# Designing a nanobody against Drosophila cyclin A

The target is the cyclin N-terminal domain of G2/mitotic-specific cyclin-A from Drosophila melanogaster.

Target sequence: DILEYFRESEKKHRPKPLYMRRQKDISHNMRSILIDWLVEVSEEYKLDTETLYLSVFYLDRFLSQMAVVRSKLQLVGTAAMYIAAKYEEIYPPEVGEFVFLTDDSYTKAQVLRMEQVILKILSFDLC

Starting nanobody, numbered sequentially along its chain: DVQLVESGGGLVQPGGSLRLSCAASGFIFGSRYIGWFRQAPGKEREFIGAITTLGGRTFYAISEKGRFTISRDNSKNTLYLQMNSLRPEDTAVYYCAKAKGIGFNQESDYDYWGQGTLVTVSS

A model of the two together, with the target as the first chain:
């Protein structure tokens, strides 16, 4: 089960888990729903397991530093996976592919802007 | 035109079971988050659970304690809610709803709603 694999891998590489106490609009359950979606995306595009791991790592680091409203949580996850794919994949999906997978909930411009915000917050430490 | 039509509601005795259906049309069924909510008399609408778009995975409100199961049949564009071990506090109007993007656990995450089907649990 890919979800079980991810939860086991998460335990081995997990940053500090307390960031959710500071989030007002999102919960652990919402994070789990988003991660399930990211797993589905990675399976659809046959992305490397490391890409999925990095996506969740970037997501969690971002959430540890920035409060996020529920309407933007999927945007953060989408941009995080876009960054991870560009770092790990030989042939990363184009930003338009990620927009399509969100059912057009966000525009390309929104994903690209969120990418820049994430990169700034992470101080470009992508490993 | 997005349409969601719930059916299967009715009167059931405590401890009984009931399966609700949600017939969906006007959108690509397997590519959307669809969930179940309920509204008991005098209360706010409460999230029960949802099914994800690509893999068909389900998730539930913590309060359901394993009594309810969501499933789907993509060939019939139909979502199901199987309810077991029913109790009088399960009496409510049950709604299915379609999310915009990922559906989480609040009404504001969902943009289309069915008319509802009444479930009454009473002896």
């Amino acid at each position: 089960d890919i979800l079980e694999y991810f939860r086991e891998s998460e335990k081995k590489h997990r940053p500090k888990p307390l960031y959710m106490r500071r989030q007002k609009d999102i919960s652990h359950n919402m994070r789990s729903i988003l991660i399930d979606w990211l797993v589905e995306v990675s399976e659809e595009y046959k992305l490397d397991t490391e890409t999925l791991y990095l996506s969740v790592f970037y997501l969690d680091r971002f959430l540890s530093q920035m409060a996020v409203v529920r309407s933007k949580l999927q945007l953060v996850g989408t941009a995080a996976m876009y960054i991870a794919a560009k770092y790990e994949e030989i042939y990363p999906p184009e930003v338009g592919e990620f927009v399509f997978l969100t059912d057009d909930s966000y525009t390309k411009a929104q994903v690209l802007r969120m990418e820049q915000v994430i990169l700034k917050i992470l101080s470009f430490d992508l490993c | 035109d997005v349409q969601l039509v719930e059916s299967g509601g009715g009167l059931v005795q405590p401890g009984g079971s009931l399966r609700l259906s949600c017939a969906a049309s006007g959108f690509i069924f397997g590519s959307r988050y669809i969930g179940w909510f309920r509204q008991a008399p005098g209360k706010e609408r409460e999230f029960i659970g949802a099914i994800t778009t690509l893999g068909g995975r389900t998730f539930y409100a913590i309060s359901e304690k394993g009594r309810f199961t969501i499933s789907r049949d993509n060939s019939k564009n139909t979502l199901y809610l199987q309810m077991n071990s029913l109790r009088p506090e399960d009496t409510a109007v049950y709604y299915c709803a379609k999310a915009k993007g990922i559906g989480f656990n609040q009404e504001s995450d969902y943009d289309y709603w069915g008319q509802g089907t009444l479930v009454t649990v009473s002896s």

Every structure and binding outcome here is predicted from a modeled interface, not measured.

## 1. L54->K and G103->F

What happens when the binder takes L54->K in CDR2 and G103->F in CDR3?

Prediction: Computed binding probably goes down, so the starting design remains the baseline. Binder L54 lies against target E40, whereas lysine forms a salt bridge with target E44. The new phenylalanine meets target M30, I33 and L73, where glycine only grazed I33. However, the pose shifts, and binder F59, I102 and F104 each give up a contact. The added bulk may displace its neighbors, though neither replacement is tested alone here.

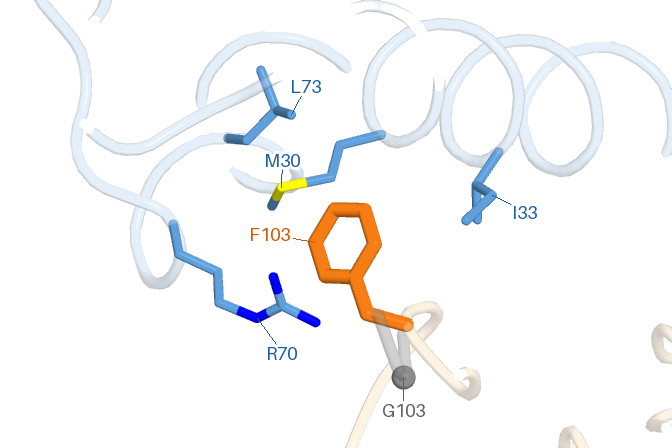
G103->F near target M30, I33, R70 and L73, with the old side chain gray, the new one orange and target residues blue. In every panel, a dashed line is a polar contact in that particular model; the text follows the consensus of the predictions, so the two can differ.

## 2. Y33->W and K100->H

How does the binder respond to Y33->W in CDR1 with K100->H in CDR3?

Prediction: This variant is predicted to bind slightly better and becomes the baseline. Both old side chains only skim the target. Tryptophan now rests against target I33, while histidine meets target S105 and makes a backbone hydrogen bond to it. Binder I28 and S31 also gain contacts with target F100 and W37, respectively. A closer fit may explain the gain, which belongs to the pair.

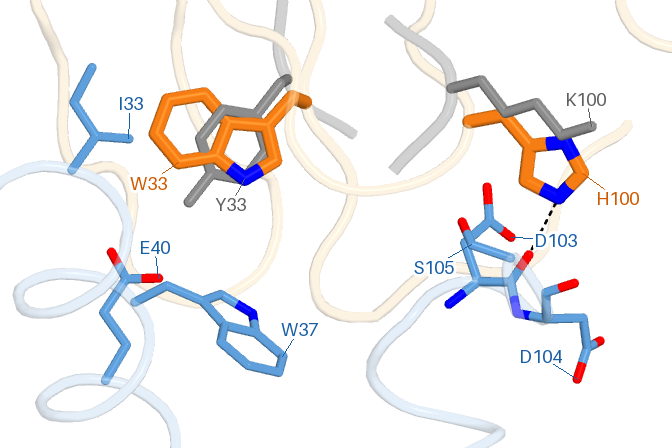
Y33->W and K100->H with target I33, W37, E40, D103, D104 and S105.

## 3. S31->L

What does S31->L do in the binder's CDR1?

Prediction: Predicted affinity increases, and leucine is carried forward. Serine hydrogen-bonds to target W37, whereas leucine settles against target F100 and L101. Covering these hydrophobic side chains plausibly outweighs the lost bond. Elsewhere, binder R32 and G55 gain hydrogen bonds, while binder K98 loses a salt bridge to target D103.

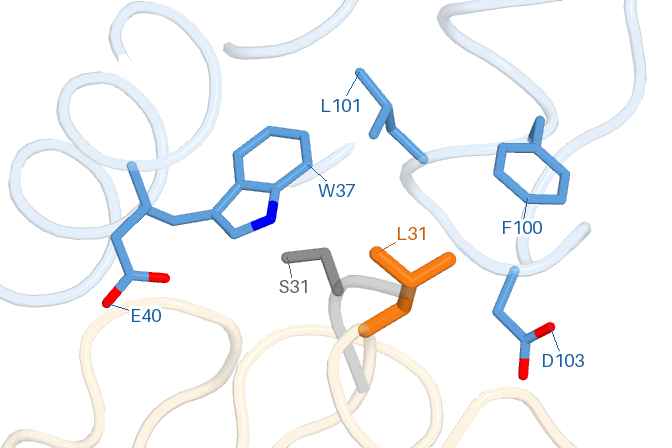
S31->L among target W37, E40, F100, L101 and D103.

## 4. W33->Y and T53->G

What follows from pairing W33->Y in the binder's CDR1 with T53->G in CDR2?

Prediction: The variant is predicted to bind far worse, and the baseline stands. In the baseline, binder W33 touches target I33 and W37, while binder T53 touches W37 and hydrogen-bonds to target E40. The variant cannot be placed reliably, so its contacts are unknown. Since earlier designs accommodate tyrosine at position 33, suspicion falls on glycine, which removes a side chain and may loosen the loop.

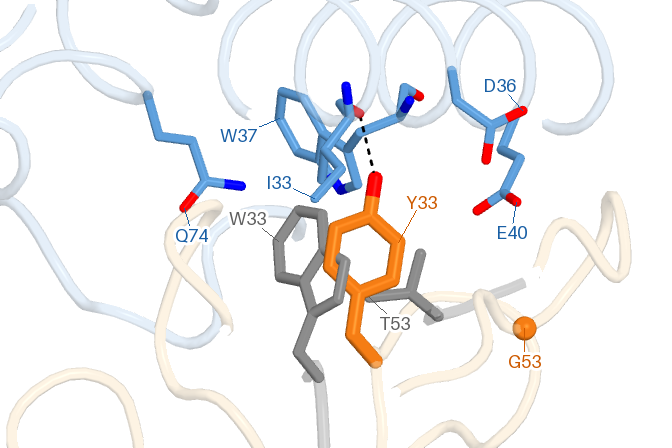
W33->Y and T53->G with target I33, D36, W37, E40 and Q74.

## 5. R32->L

How does R32->L in CDR1 affect the binder?

Prediction: It is predicted to diminish binding, so arginine stays. Binder R32 lies against target D103 and hydrogen-bonds to target S105 and the T102 backbone. Leucine makes no lasting contact. The pose also shifts, and binder I28 and L31 leave target F100. This polar target loop seems to need the reach and hydrogen-bond donors that arginine supplies.

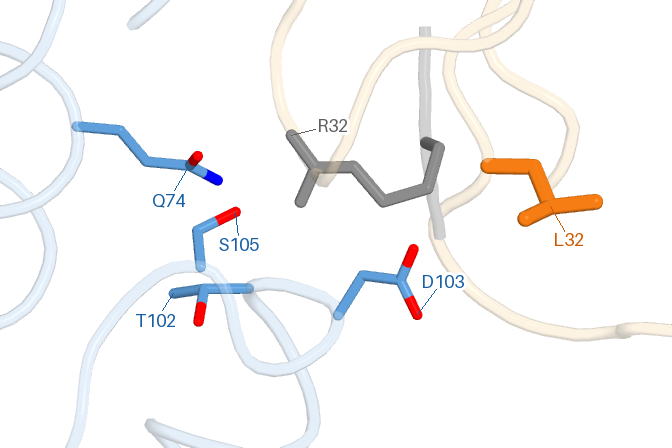
R32->L beside target Q74, T102, D103 and S105.

## 6. F104->H

What is the effect of F104->H in the binder's CDR3?

Prediction: Predicted binding is essentially unchanged, and the baseline is kept. Histidine preserves phenylalanine's contacts with target N29, M30 and I33 and adds a hydrogen bond to N29. Meanwhile, binder Q106 loses its hydrogen bond to target R70, so the gains and losses may cancel.

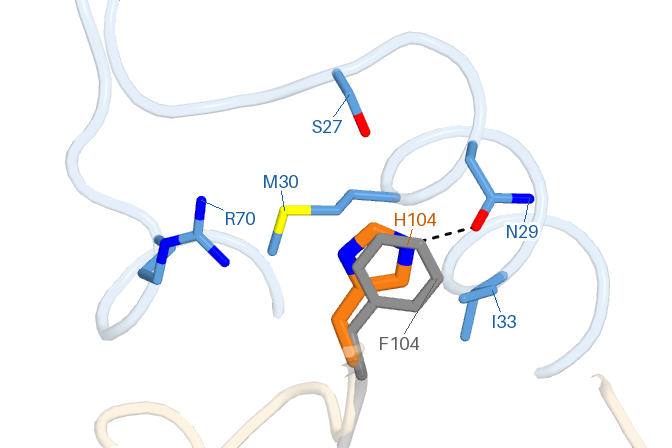
F104->H with target S27, N29, M30, I33 and R70.

## 7. G55->N

What happens when G55->N adds a side chain to the binder's CDR2?

Prediction: Computed binding stays about level, and glycine is retained. Glycine hydrogen-bonds to target E40 through its backbone, while asparagine leans on E40 and bonds to target E43. Trading one polar contact for another appears to offer little.

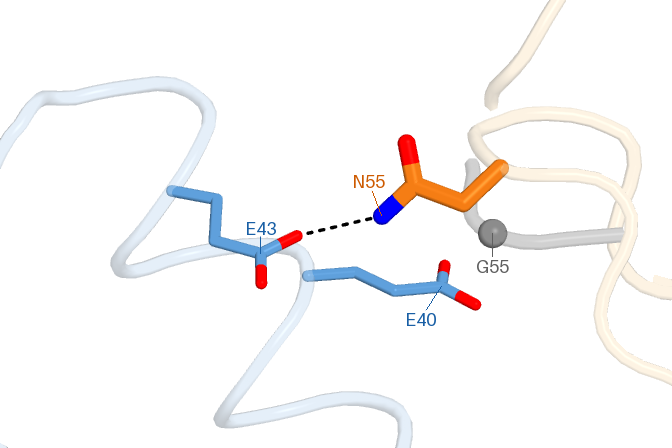
G55->N next to target E40 and E43.

## 8. W33->S

How does the binder fare with W33->S in CDR1?

Prediction: Predicted affinity is about the same, and tryptophan stays in the baseline. Its ring lies against target I33 and W37, whereas serine finds no consistent partner. Binder T53 gains a hydrogen bond to target W37, which may compensate. A large side chain can sit in an interface without being essential to it.

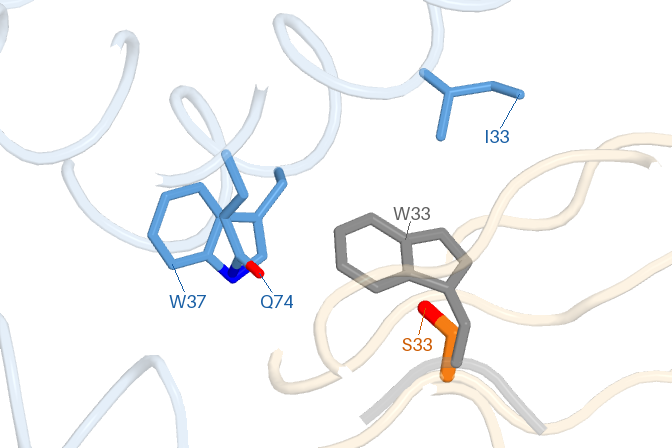
W33->S near target I33, W37 and Q74.

## 9. F59->W and F104->D

What comes of combining F59->W in the binder's CDR2 with F104->D in CDR3?

Prediction: The pair is predicted to boost binding, and both replacements enter the baseline. Tryptophan offers a broader ring to target I33, which phenylalanine already touched. Aspartate keeps the contacts of position 104 with target M30 and I33 and adds a hydrogen bond to target N29. Either could help, but histidine makes an N29 bond in variant 6 without a net gain, so that bond alone is a weak explanation.

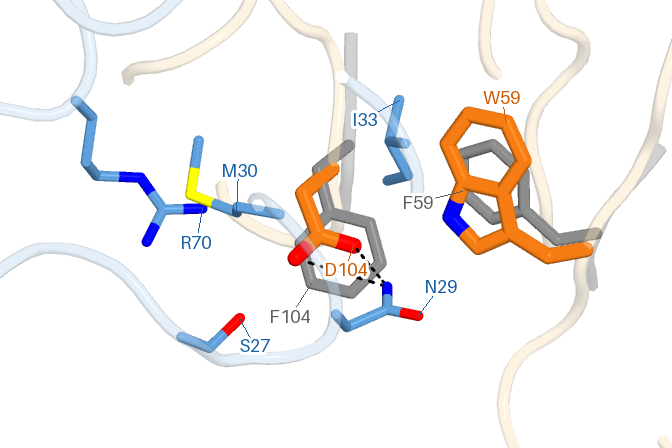
F104->D and F59->W with target S27, N29, M30, I33 and R70.

## 10. R32->S and G55->N

What do R32->S in CDR1 and G55->N in CDR2 do to the binder together?

Prediction: Predicted binding is reduced, and neither is kept. Arginine hydrogen-bonds to target Q74, S105 and the T102 backbone and forms a salt bridge with target D103. Serine bonds only to D103. At position 55, both glycine and asparagine bond to target E40. Given variants 5 and 7, losing arginine's network is the likelier cause.

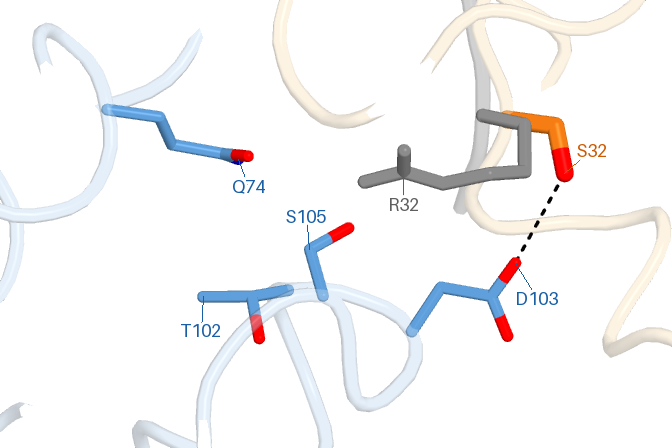
R32->S beside target Q74, T102, D103 and S105.

## 11. G56->Q

What changes with G56->Q in the binder's CDR2?

Prediction: Computed binding goes up, and glutamine joins the baseline. Both residues merely brush target E40, so their direct contacts do not explain the result. Elsewhere, binder L31 gains contact with target L101, and binder H100 gains a backbone hydrogen bond to target S105, suggesting an indirect effect on the fit.

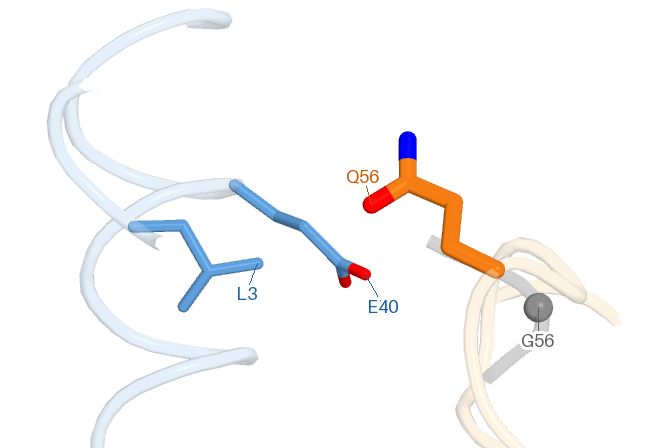
G56->Q near target L3 and E40, with the old binder laid onto the new pose.

## 12. I28->T and W59->F

How does the binder respond to I28->T in CDR1 with W59->F in CDR2?

Prediction: Predicted affinity probably decreases, so the baseline holds. Threonine gives up isoleucine's contact with target F100 and adds a hydrogen bond to target D103. Phenylalanine keeps tryptophan's contact with target I33 and also reaches target L3. Binder R32 trades its bonds to target Q74, T102 and S105 for bonds to D103. This variant cannot separate the effects of the two replacements.

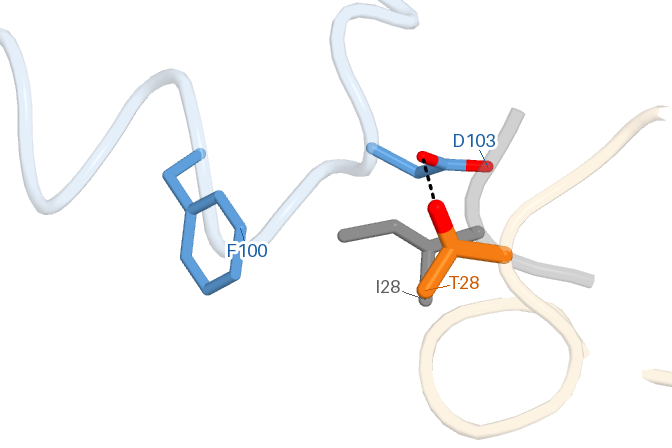
I28->T with target F100 and D103.

## 13. D104->L

What does D104->L do in the binder's CDR3?

Prediction: Computed binding goes down sharply, and aspartate stays. Leucine still touches target M30 and I33 and adds target R70, but it cannot make aspartate's hydrogen bonds to target S27 and N29. Binder I28 and L31 also lose contacts with the target's F100 to D103 stretch. Aspartate may help anchor the whole binder. Phenylalanine is tolerated here in earlier baselines, however, so shape or context probably matters as well as polarity.

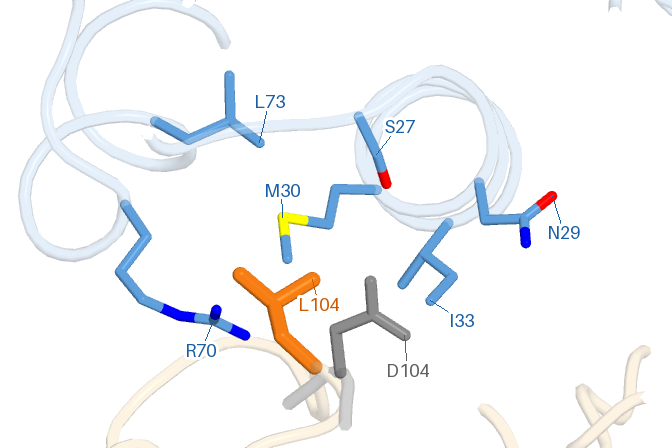
D104->L among target S27, N29, M30, I33, R70 and L73.

## 14. L54->K

What happens with L54->K alone in the binder's CDR2?

Prediction: Predicted binding is improved, and lysine is carried forward. It lies against target E40 as leucine does, so the contacts show no clear cause. A positive charge may suit the acidic surface around target E40 and E44. The result also points to G103->F as the likelier liability in variant 1, although the baseline has since changed.

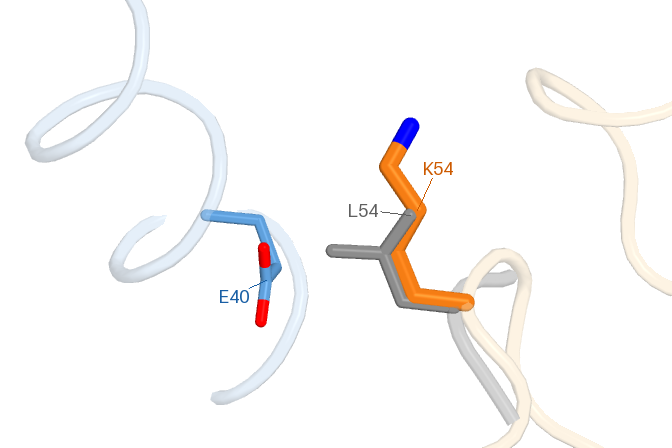
L54->K beside target E40.

## 15. I28->T

What happens with I28->T alone in the binder's CDR1?

Prediction: Predicted binding is roughly unchanged, and isoleucine is retained. Threonine again loses target F100 and adds a hydrogen bond to target D103, while binder K54 gains salt bridges to target E40 and E44. These changes may balance. By inference, W59->F is the more likely source of the probable decline in variant 12.

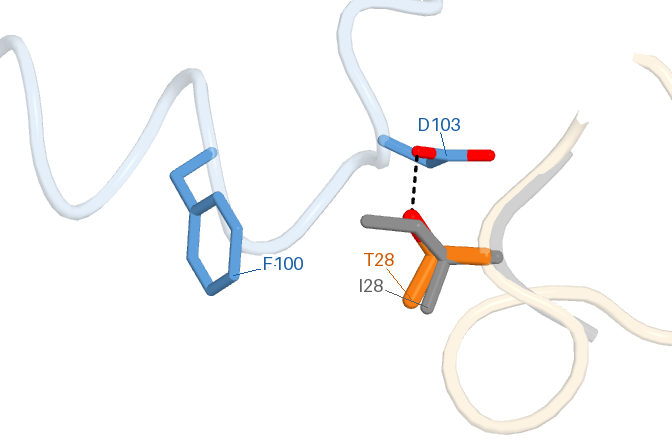
I28->T near target F100 and D103.

## The resulting design

The best design is variant 14, which carries S31->L, Y33->W, L54->K, G56->Q, F59->W, K100->H and F104->D. It is predicted to bind far better than the starting nanobody, and its interface is modeled with confidence.

Final sequence: DVQLVESGGGLVQPGGSLRLSCAASGFIFGLRWIGWFRQAPGKEREFIGAITTKGQRTWYAISEKGRFTISRDNSKNTLYLQMNSLRPEDTAVYYCAKAHGIGDNQESDYDYWGQGTLVTVSS

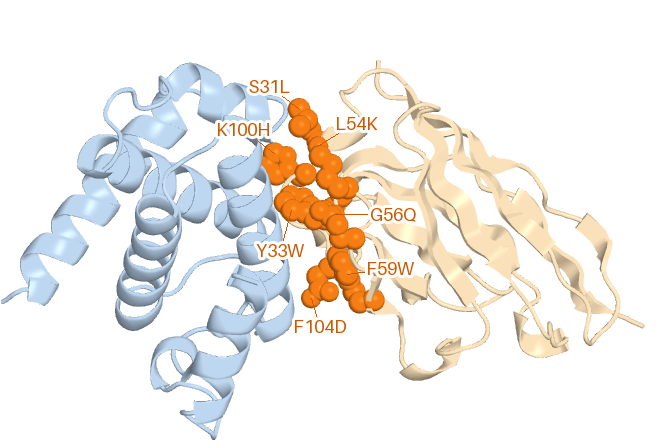
The whole final complex, with the target pale blue, the binder pale orange and side chains that differ from the start as orange spheres.

## What this target wants from a binder

In CDR1, the predictions favor a hydrophobic leucine at position 31 against target F100 and L101, beside an arginine at 32 that reaches target Q74, T102, D103 and S105. Positions 28 and 33 are more forgiving, accepting threonine and serine, respectively.

In CDR2, they favor lysine at 54 near target E40, glutamine at 56 for reasons that remain unclear, and probably tryptophan at 59 against target I33. In CDR3, they favor aspartate at 104, bonded to target S27 and N29. Binder H100 meets target S105, but its own contribution is not isolated.

Other modeled contacts are never tested by replacement. Binder I102 sits among target M30, I33, L34, L73 and Q74, while binder R57 and D109 form salt bridges with target D36 and R70, respectively.

The predictions argue against leucine or serine at binder position 32 and against leucine at 104. Glycine at 53 and phenylalanine at 103 also look risky, though each appears only alongside another replacement.